Nanobody replacements against a Mycobacteriales nucleotidyltransferase family protein

Target, possibly a single domain: SVRAGLAEADRMRADYAVLHVIDTPDVGPAVVARVLGRAVSSGSGLARAYFGDRPGHPVVIARRHWPALLKRLSGDRGAGDYLRDRPDVENVECGDLAGGQDIDEP

Starting nanobody, numbered sequentially: QVQLQESGGGLVQPGGSLRLSCAASGDIRPLYLSGWYRQSPGKQRELVATISSGGITIHVYSVKGRFTISRENAKNAWYLQMNSLKPEDTGVYYCHALTPGIFFSWGQGTQVTVSS

Predicted complex (target, then binder):
């Protein structure tokens, strides 16, 4: 769960949480690297993958957001709900990486 | 905890080369991504290059063709070969690791200065 993952990340003193569905064939290391890089370079420390107009995974969340995120989690609600409608989330287009592995960022 | 240690930074003239090394120690889990970020003065930290556990390399456009990332799995070490260095490559270079799950770590950084 997101709560358990954040608790582990906190014990390990991580600076970012990368919430990822590893068994999805459309999400490989290039997607993860792009989204993480955008989160690291952003002022907000928040990024998520988009595939066209569809939000997806990974979701990257800097440590400073974890207390607020944990307050908002309830039952079935996940990190995606926390990020919805926030104006400061980097929405990272990854449709060009479906089936491919190379990043050629402009 | 995973501990990361960078080495290989220094002062070099434009057009020169450096090779950065990162050694991982401590609670080493299999790494999903391992690579390099950098921070130039007055800028945010940015991705430079990373390599997956399967050997897939990812370089940002500004360094593609000049920098090459490699990994030595048996030693939990990875390297950044930097050729044709430019003054804009100046900054602190941090190695990074992402383990399976959500754990992300940084090293302490090594200074690279490209100056005549």

All structures and outcomes here are computed predictions, not assay measurements.

1. The first mutant combines Leu33Arg in CDR1 with His59Ile in CDR2. Binder Leu33 rests on target Val32 and Ala33, while His59 only grazes target Ile103. Predicted affinity drops sharply, and no reliable binding pose emerges. A charge on that nonpolar patch is the likely problem, though neither replacement is tested alone.

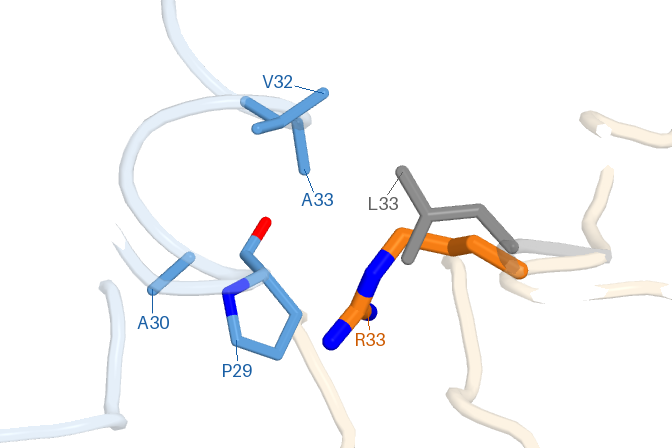
Leu33Arg overlaid on the earlier pose near target Val32 and Ala33, with the old side chain gray, the new one orange and target residues blue. The close-ups each come from a single predicted structure, whose polar contacts are dashed; a bond that most other predictions lack is treated as absent in the text.

2. Next come Tyr32Asn and Ser52Gly. Binder Tyr32 lies against target Pro29 and Val32, and Ser52 also meets Pro29. The modelled interface becomes much weaker, with no dependable placement of the binder. Both replacements shrink side chains, which probably leaves the area around Pro29 poorly covered.

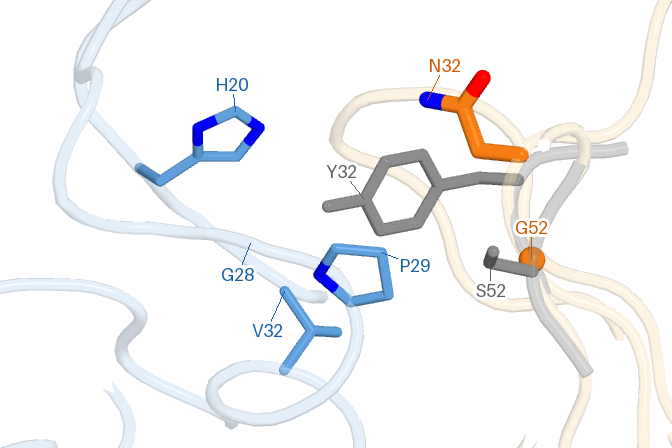
Tyr32Asn and Ser52Gly beside target Pro29 and Val32.

3. Pro100Arg and Ser105Lys change CDR3 residues that have no consistent target contact. The prediction is a large improvement, and this mutant becomes the running best. Arg100 forms a salt bridge with target Glu8, and Lys105 hydrogen-bonds to the backbone of target Arg13. Binder Trp106 loses its hydrogen bond to target Asp15, but the backbone of binder Gly101 now bonds to target His20, and binder Ile102 and Phe104 pair backbone to backbone with target Val18 and Asp15. CDR3 seems to settle along the target's strand, perhaps helped by removing a restrictive proline, but the credit belongs to the pair.

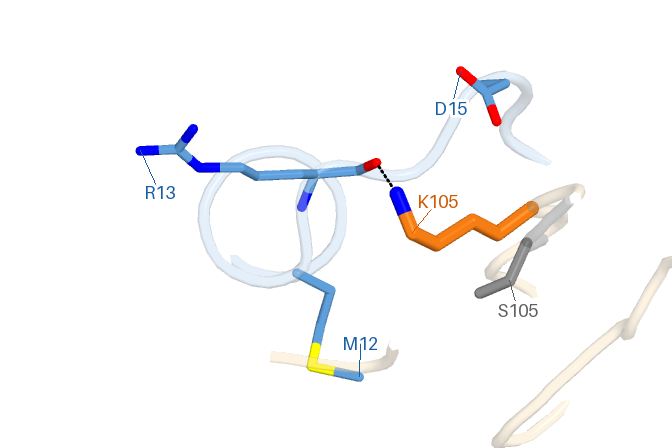
Ser105Lys with target Met12, Arg13 and Asp15.

4. Gly101Leu and Phe104Ala alter that same stretch. Gly101 bonds to target His20, while Phe104 pairs with the backbone of target Asp15 and Tyr16 and presses against Tyr16 and Leu36. Computed affinity falls steeply. Leu101 loses the His20 bond and just brushes target Glu8. Ala104 keeps the backbone pairing and the Leu36 contact but no longer packs against Tyr16, which suggests that pairing alone is not enough.

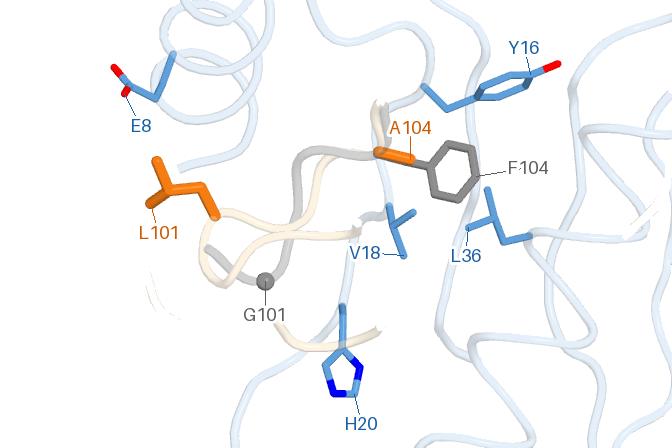
Phe104Ala and Gly101Leu with target Glu8, Tyr16, His20 and Leu36.

5. This mutant carries Ile56Arg and Phe103Glu. Binder Ile56 touches target Pro29, and Phe103 sits on the target helix at Glu8, Ala9 and Met12. The interface is predicted to become far weaker. Arg56 reaches instead to the backbone of target Gly100 and to Asp102. Glu103 leaves the helix, only skimming target Ala14 and Tyr16, and binder Gly101 loses its His20 bond. Both replacements trade greasy contacts for charge, and Glu103 may also be repelled by Glu8.

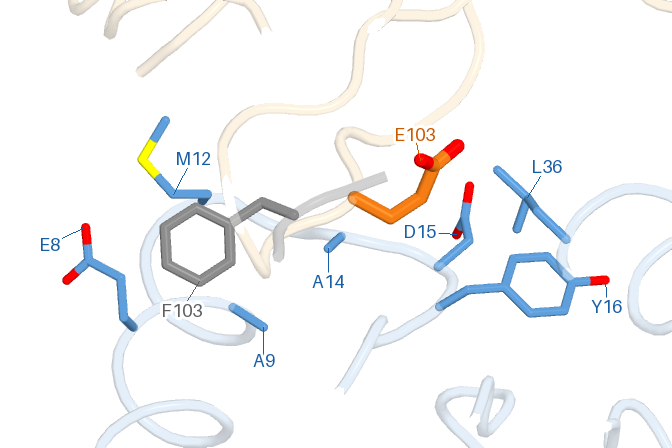
Phe103Glu with target Glu8, Ala9, Met12, Ala14 and Tyr16.

6. Pro30Ser replaces a CDR1 residue with no regular target contact. This is a predicted improvement and is carried forward as the running best. Ser30 makes no regular contact either, so the contacts don't explain the gain. A more flexible loop is one possibility.

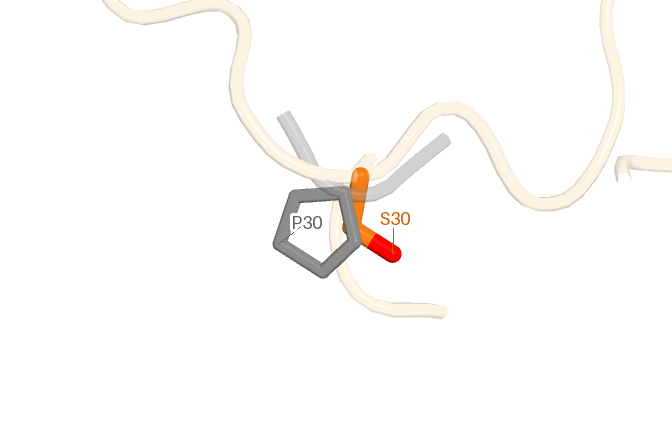
Pro30Ser, with no target residue close enough to be drawn.

7. Gly101Leu is now paired with Phe104Leu, again changing the glycine at target His20 and the ring against target Tyr16 and Leu36. Predicted affinity weakens. Leu101 finds no lasting partner, and Leu104 retains Tyr16 but loses Leu36 and the backbone pairing. Binder Arg100 and Phe103 lose their contacts with target Glu8, and binder Tyr37 loses its hydrogen bond to the backbone of target Gly37. The loop apparently sits less snugly, and either replacement could be responsible.

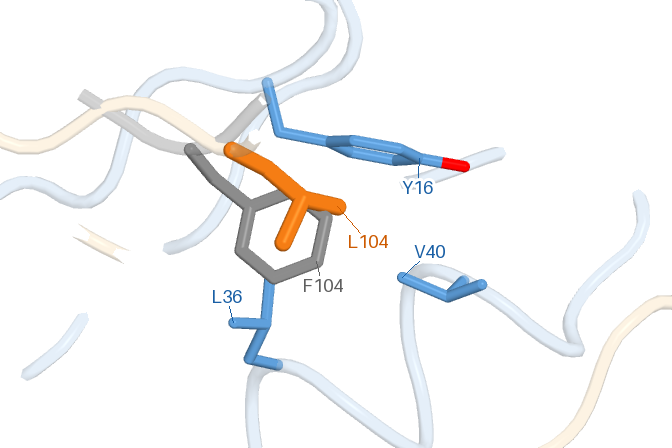
Phe104Leu with target Tyr16, Leu36 and Val40.

8. Phe104Pro is a single replacement of the residue that pairs with target Asp15 and Tyr16 and leans on Leu36. The computed interface becomes much weaker, and no convincing pose is found. Proline lacks both the aromatic ring and a backbone NH, so it probably disrupts packing and strand pairing together.

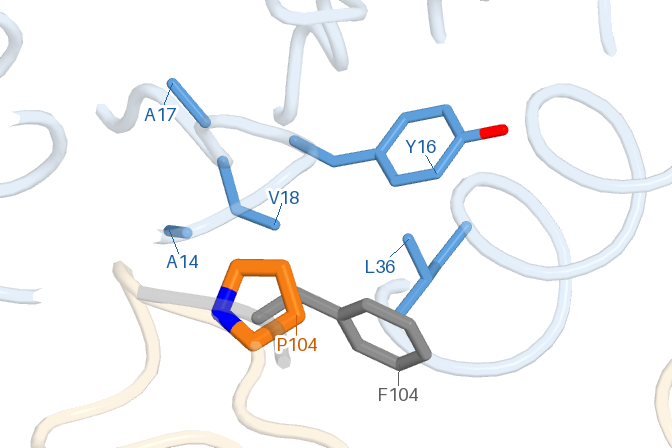
Phe104Pro near target Tyr16, Val18 and Leu36.

9. Leu98Met changes a CDR3 side chain resting on target Val18. The prediction is a large setback. Met98 keeps Val18 and also reaches target Val32. Binder Arg45, Ile58 and Ile102 gain contacts with target Ser41, Ala33 and Gly5 respectively, while the salt bridge from binder Arg100 to target Glu8 disappears. The contacts don't readily explain so large a drop, though leucine's branched shape may fit better than a long, flexible chain.

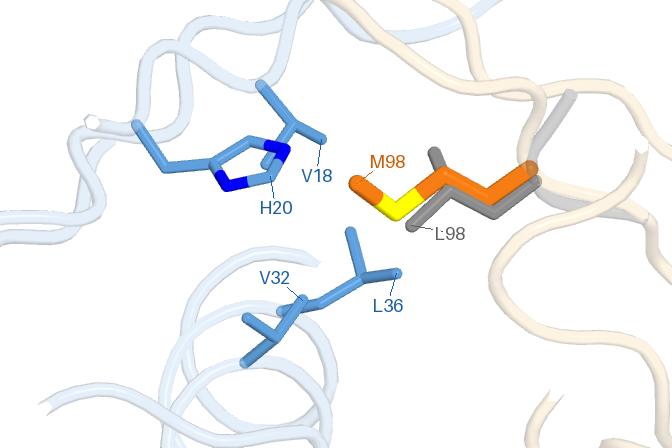
Leu98Met with target Val18, His20, Val32 and Leu36.

10. Phe104Ile puts a beta-branched residue in place of the ring at target Tyr16 and Leu36. Modelled affinity declines. Ile104 touches both residues but loses the backbone pairing. Binder Trp106 regains a hydrogen bond to target Asp15, yet binder Tyr37 and Gly101 lose theirs to target Gly37 and His20, and Phe103 comes off target Glu8. Hydrophobicity alone seems insufficient here, and the flat ring probably helps seat the loop.

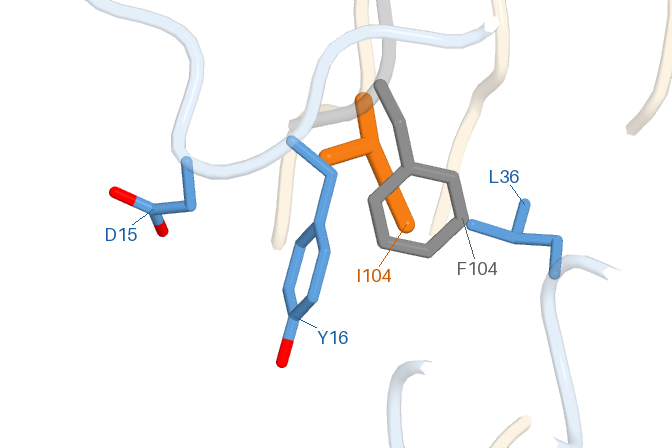
Phe104Ile with target Asp15, Tyr16 and Leu36.

11. Tyr32His and Leu33Ile change the CDR1 residues covering target Pro29, Val32 and Ala33. The predicted interface becomes far weaker, with no trustworthy pose. Histidine is smaller and more polar than tyrosine, and isoleucine branches closer to the backbone than leucine, so either might spoil a close fit.

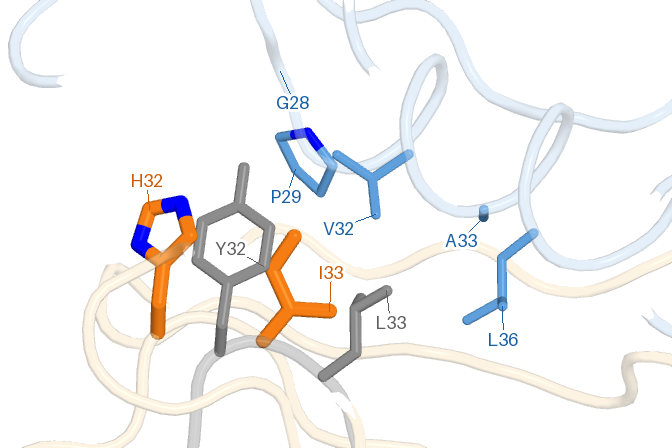
Leu33Ile and Tyr32His near target Pro29, Val32 and Ala33.

12. This mutant has Asp27Ser and Ile102Gly. Binder Asp27 lightly touches target Met12, and Ile102 pairs through its backbone with target Val18. The result is a predicted improvement and the new running best. Ser27 has no persistent contact, and Gly102 keeps the pairing, which needs no side chain. Binder Tyr32 gains target Val21 and Ile22. Arg100 trades its Glu8 salt bridge for packing on Ile22, and Gly101 gives up its His20 bond. Less bulk at 102 may let the loops shift toward Ile22, although Asp27Ser could contribute too.

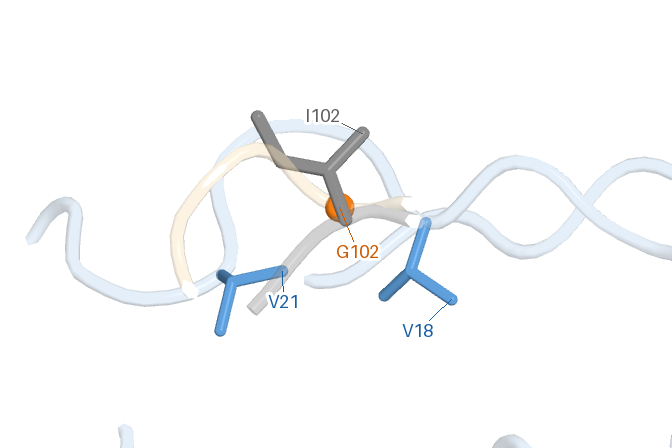
Ile102Gly beside target Val18 and Val21.

13. Thr99Ser and Phe103Leu both trim CDR3. Thr99 grazes target Val21, and Phe103 covers target Glu8, Ala9 and Met12. Predicted affinity stays about the same, so the running best stands. Ser99 still grazes Val21, and Leu103 holds the helix contacts while adding target Ala14. Leucine appears to supply enough nonpolar surface.

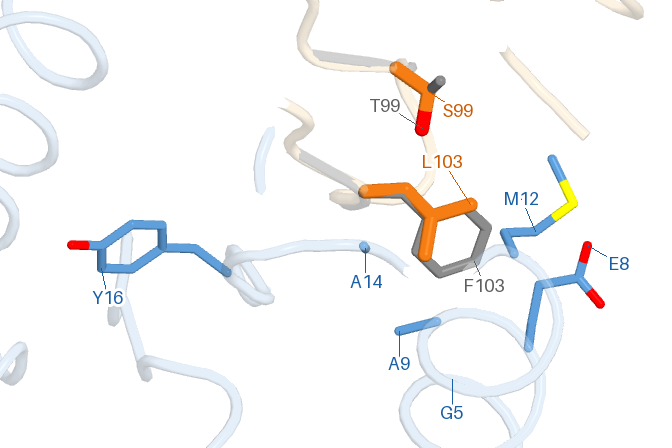
Phe103Leu and Thr99Ser with target Glu8, Ala9, Met12 and Ala14.

14. Next are Leu31Phe, where the binder has no stable contact, and Ile56Leu, where it touches target Pro29. The modelled interface is neither clearly stronger nor weaker, and neither replacement is kept. Phe31 finds no partner and Leu56 stays on Pro29. Binder Ile58 loses Pro29 and Lys105 loses its bond to target Arg13, which suggests those contacts are dispensable here.

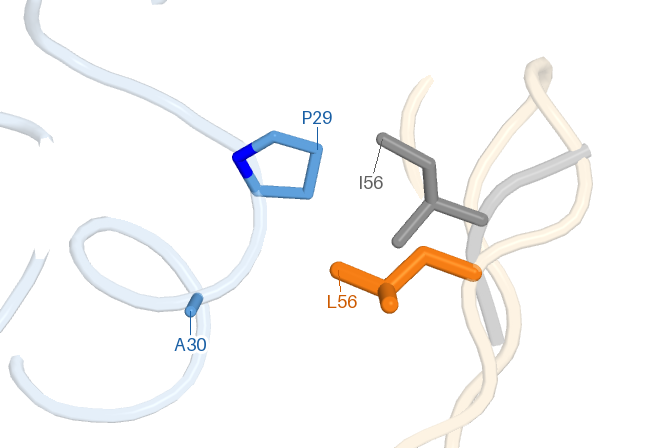
Ile56Leu beside target Pro29 and Ala30.

15. Ile56Leu is combined with Phe103Leu, at the contacts with target Pro29 and with the helix at Glu8, Ala9 and Met12. The prediction is a neutral change, and the running best stays. The leucines preserve those contacts, probably because both sites tolerate some variation in hydrophobic shape.

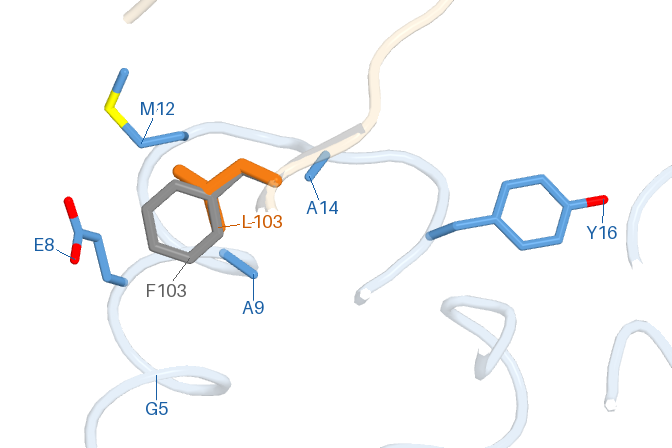
Phe103Leu with target Glu8, Ala9 and Met12.

16. Leu98Arg and Arg100Ile replace the binder residues lying on target Val18 and Ile22, respectively. Computed affinity plunges, and the binder has no reliable placement. Burying a charge against Val18 is a plausible cause, but losing Arg100 may also matter.

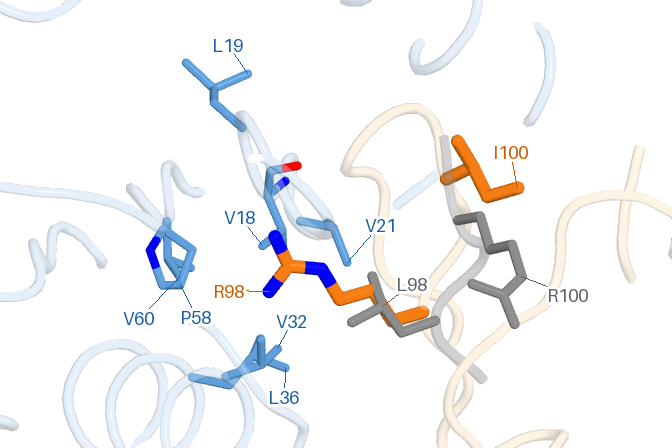
Leu98Arg and Arg100Ile overlaid on the earlier pose near target Val18, Val21 and Val32.

17. Phe103Leu is tried alone, replacing the ring on target Glu8, Ala9 and Met12. The predicted interface is about as strong as before, so phenylalanine stays. Leu103 keeps those contacts and adds target Ala14, indicating that this position needn't be aromatic.

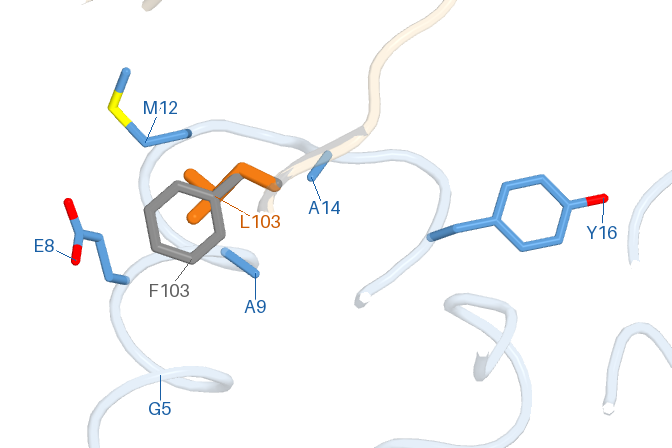
Phe103Leu alone, with target Glu8, Ala9, Met12 and Ala14.

The overall best is mutant 12, carrying Asp27Ser, Pro30Ser, Pro100Arg, Ile102Gly and Ser105Lys. It has a confidently modelled interface and is predicted to bind far better than the start.

Final sequence: QVQLQESGGGLVQPGGSLRLSCAASGSIRSLYLSGWYRQSPGKQRELVATISSGGITIHVYSVKGRFTISRENAKNAWYLQMNSLKPEDTGVYYCHALTRGGFFKWGQGTQVTVSS

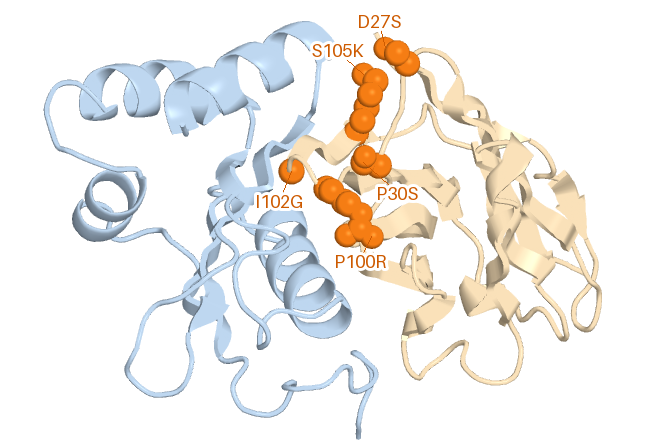
The final complex, with the target pale blue, the binder pale orange and side chains that differ from the start as orange spheres.

The predictions favor a CDR3 that pairs with the target strand, using the backbones of binder 102 and 104 against target Val18, Asp15 and Tyr16. Phenylalanine at 104, against target Tyr16 and Leu36, beats every alternative tried, and so does leucine at 98, against Val18. Position 103 takes either phenylalanine or leucine on the helix around Met12. Glycine suffices at 102, and Arg100 with Lys105 is favored as a pair, although the Glu8 salt bridge need not survive.

Outside CDR3, the predictions favor serine over proline at 30 and keeping Tyr32 and Leu33 over the nonpolar patch around target Pro29 and Val32, with isoleucine or leucine at 56. Framework Tyr37, Gln44, Arg45 and Trp106 also meet the target, around Gly37, Val40 and Ser41, but are never varied. Avoid proline at 104 and even modest reshaping at 98 or 104. Leucine at 101 and charges at the hydrophobic positions 33, 56, 98 and 103 also look unfavorable, though that evidence comes only from paired replacements.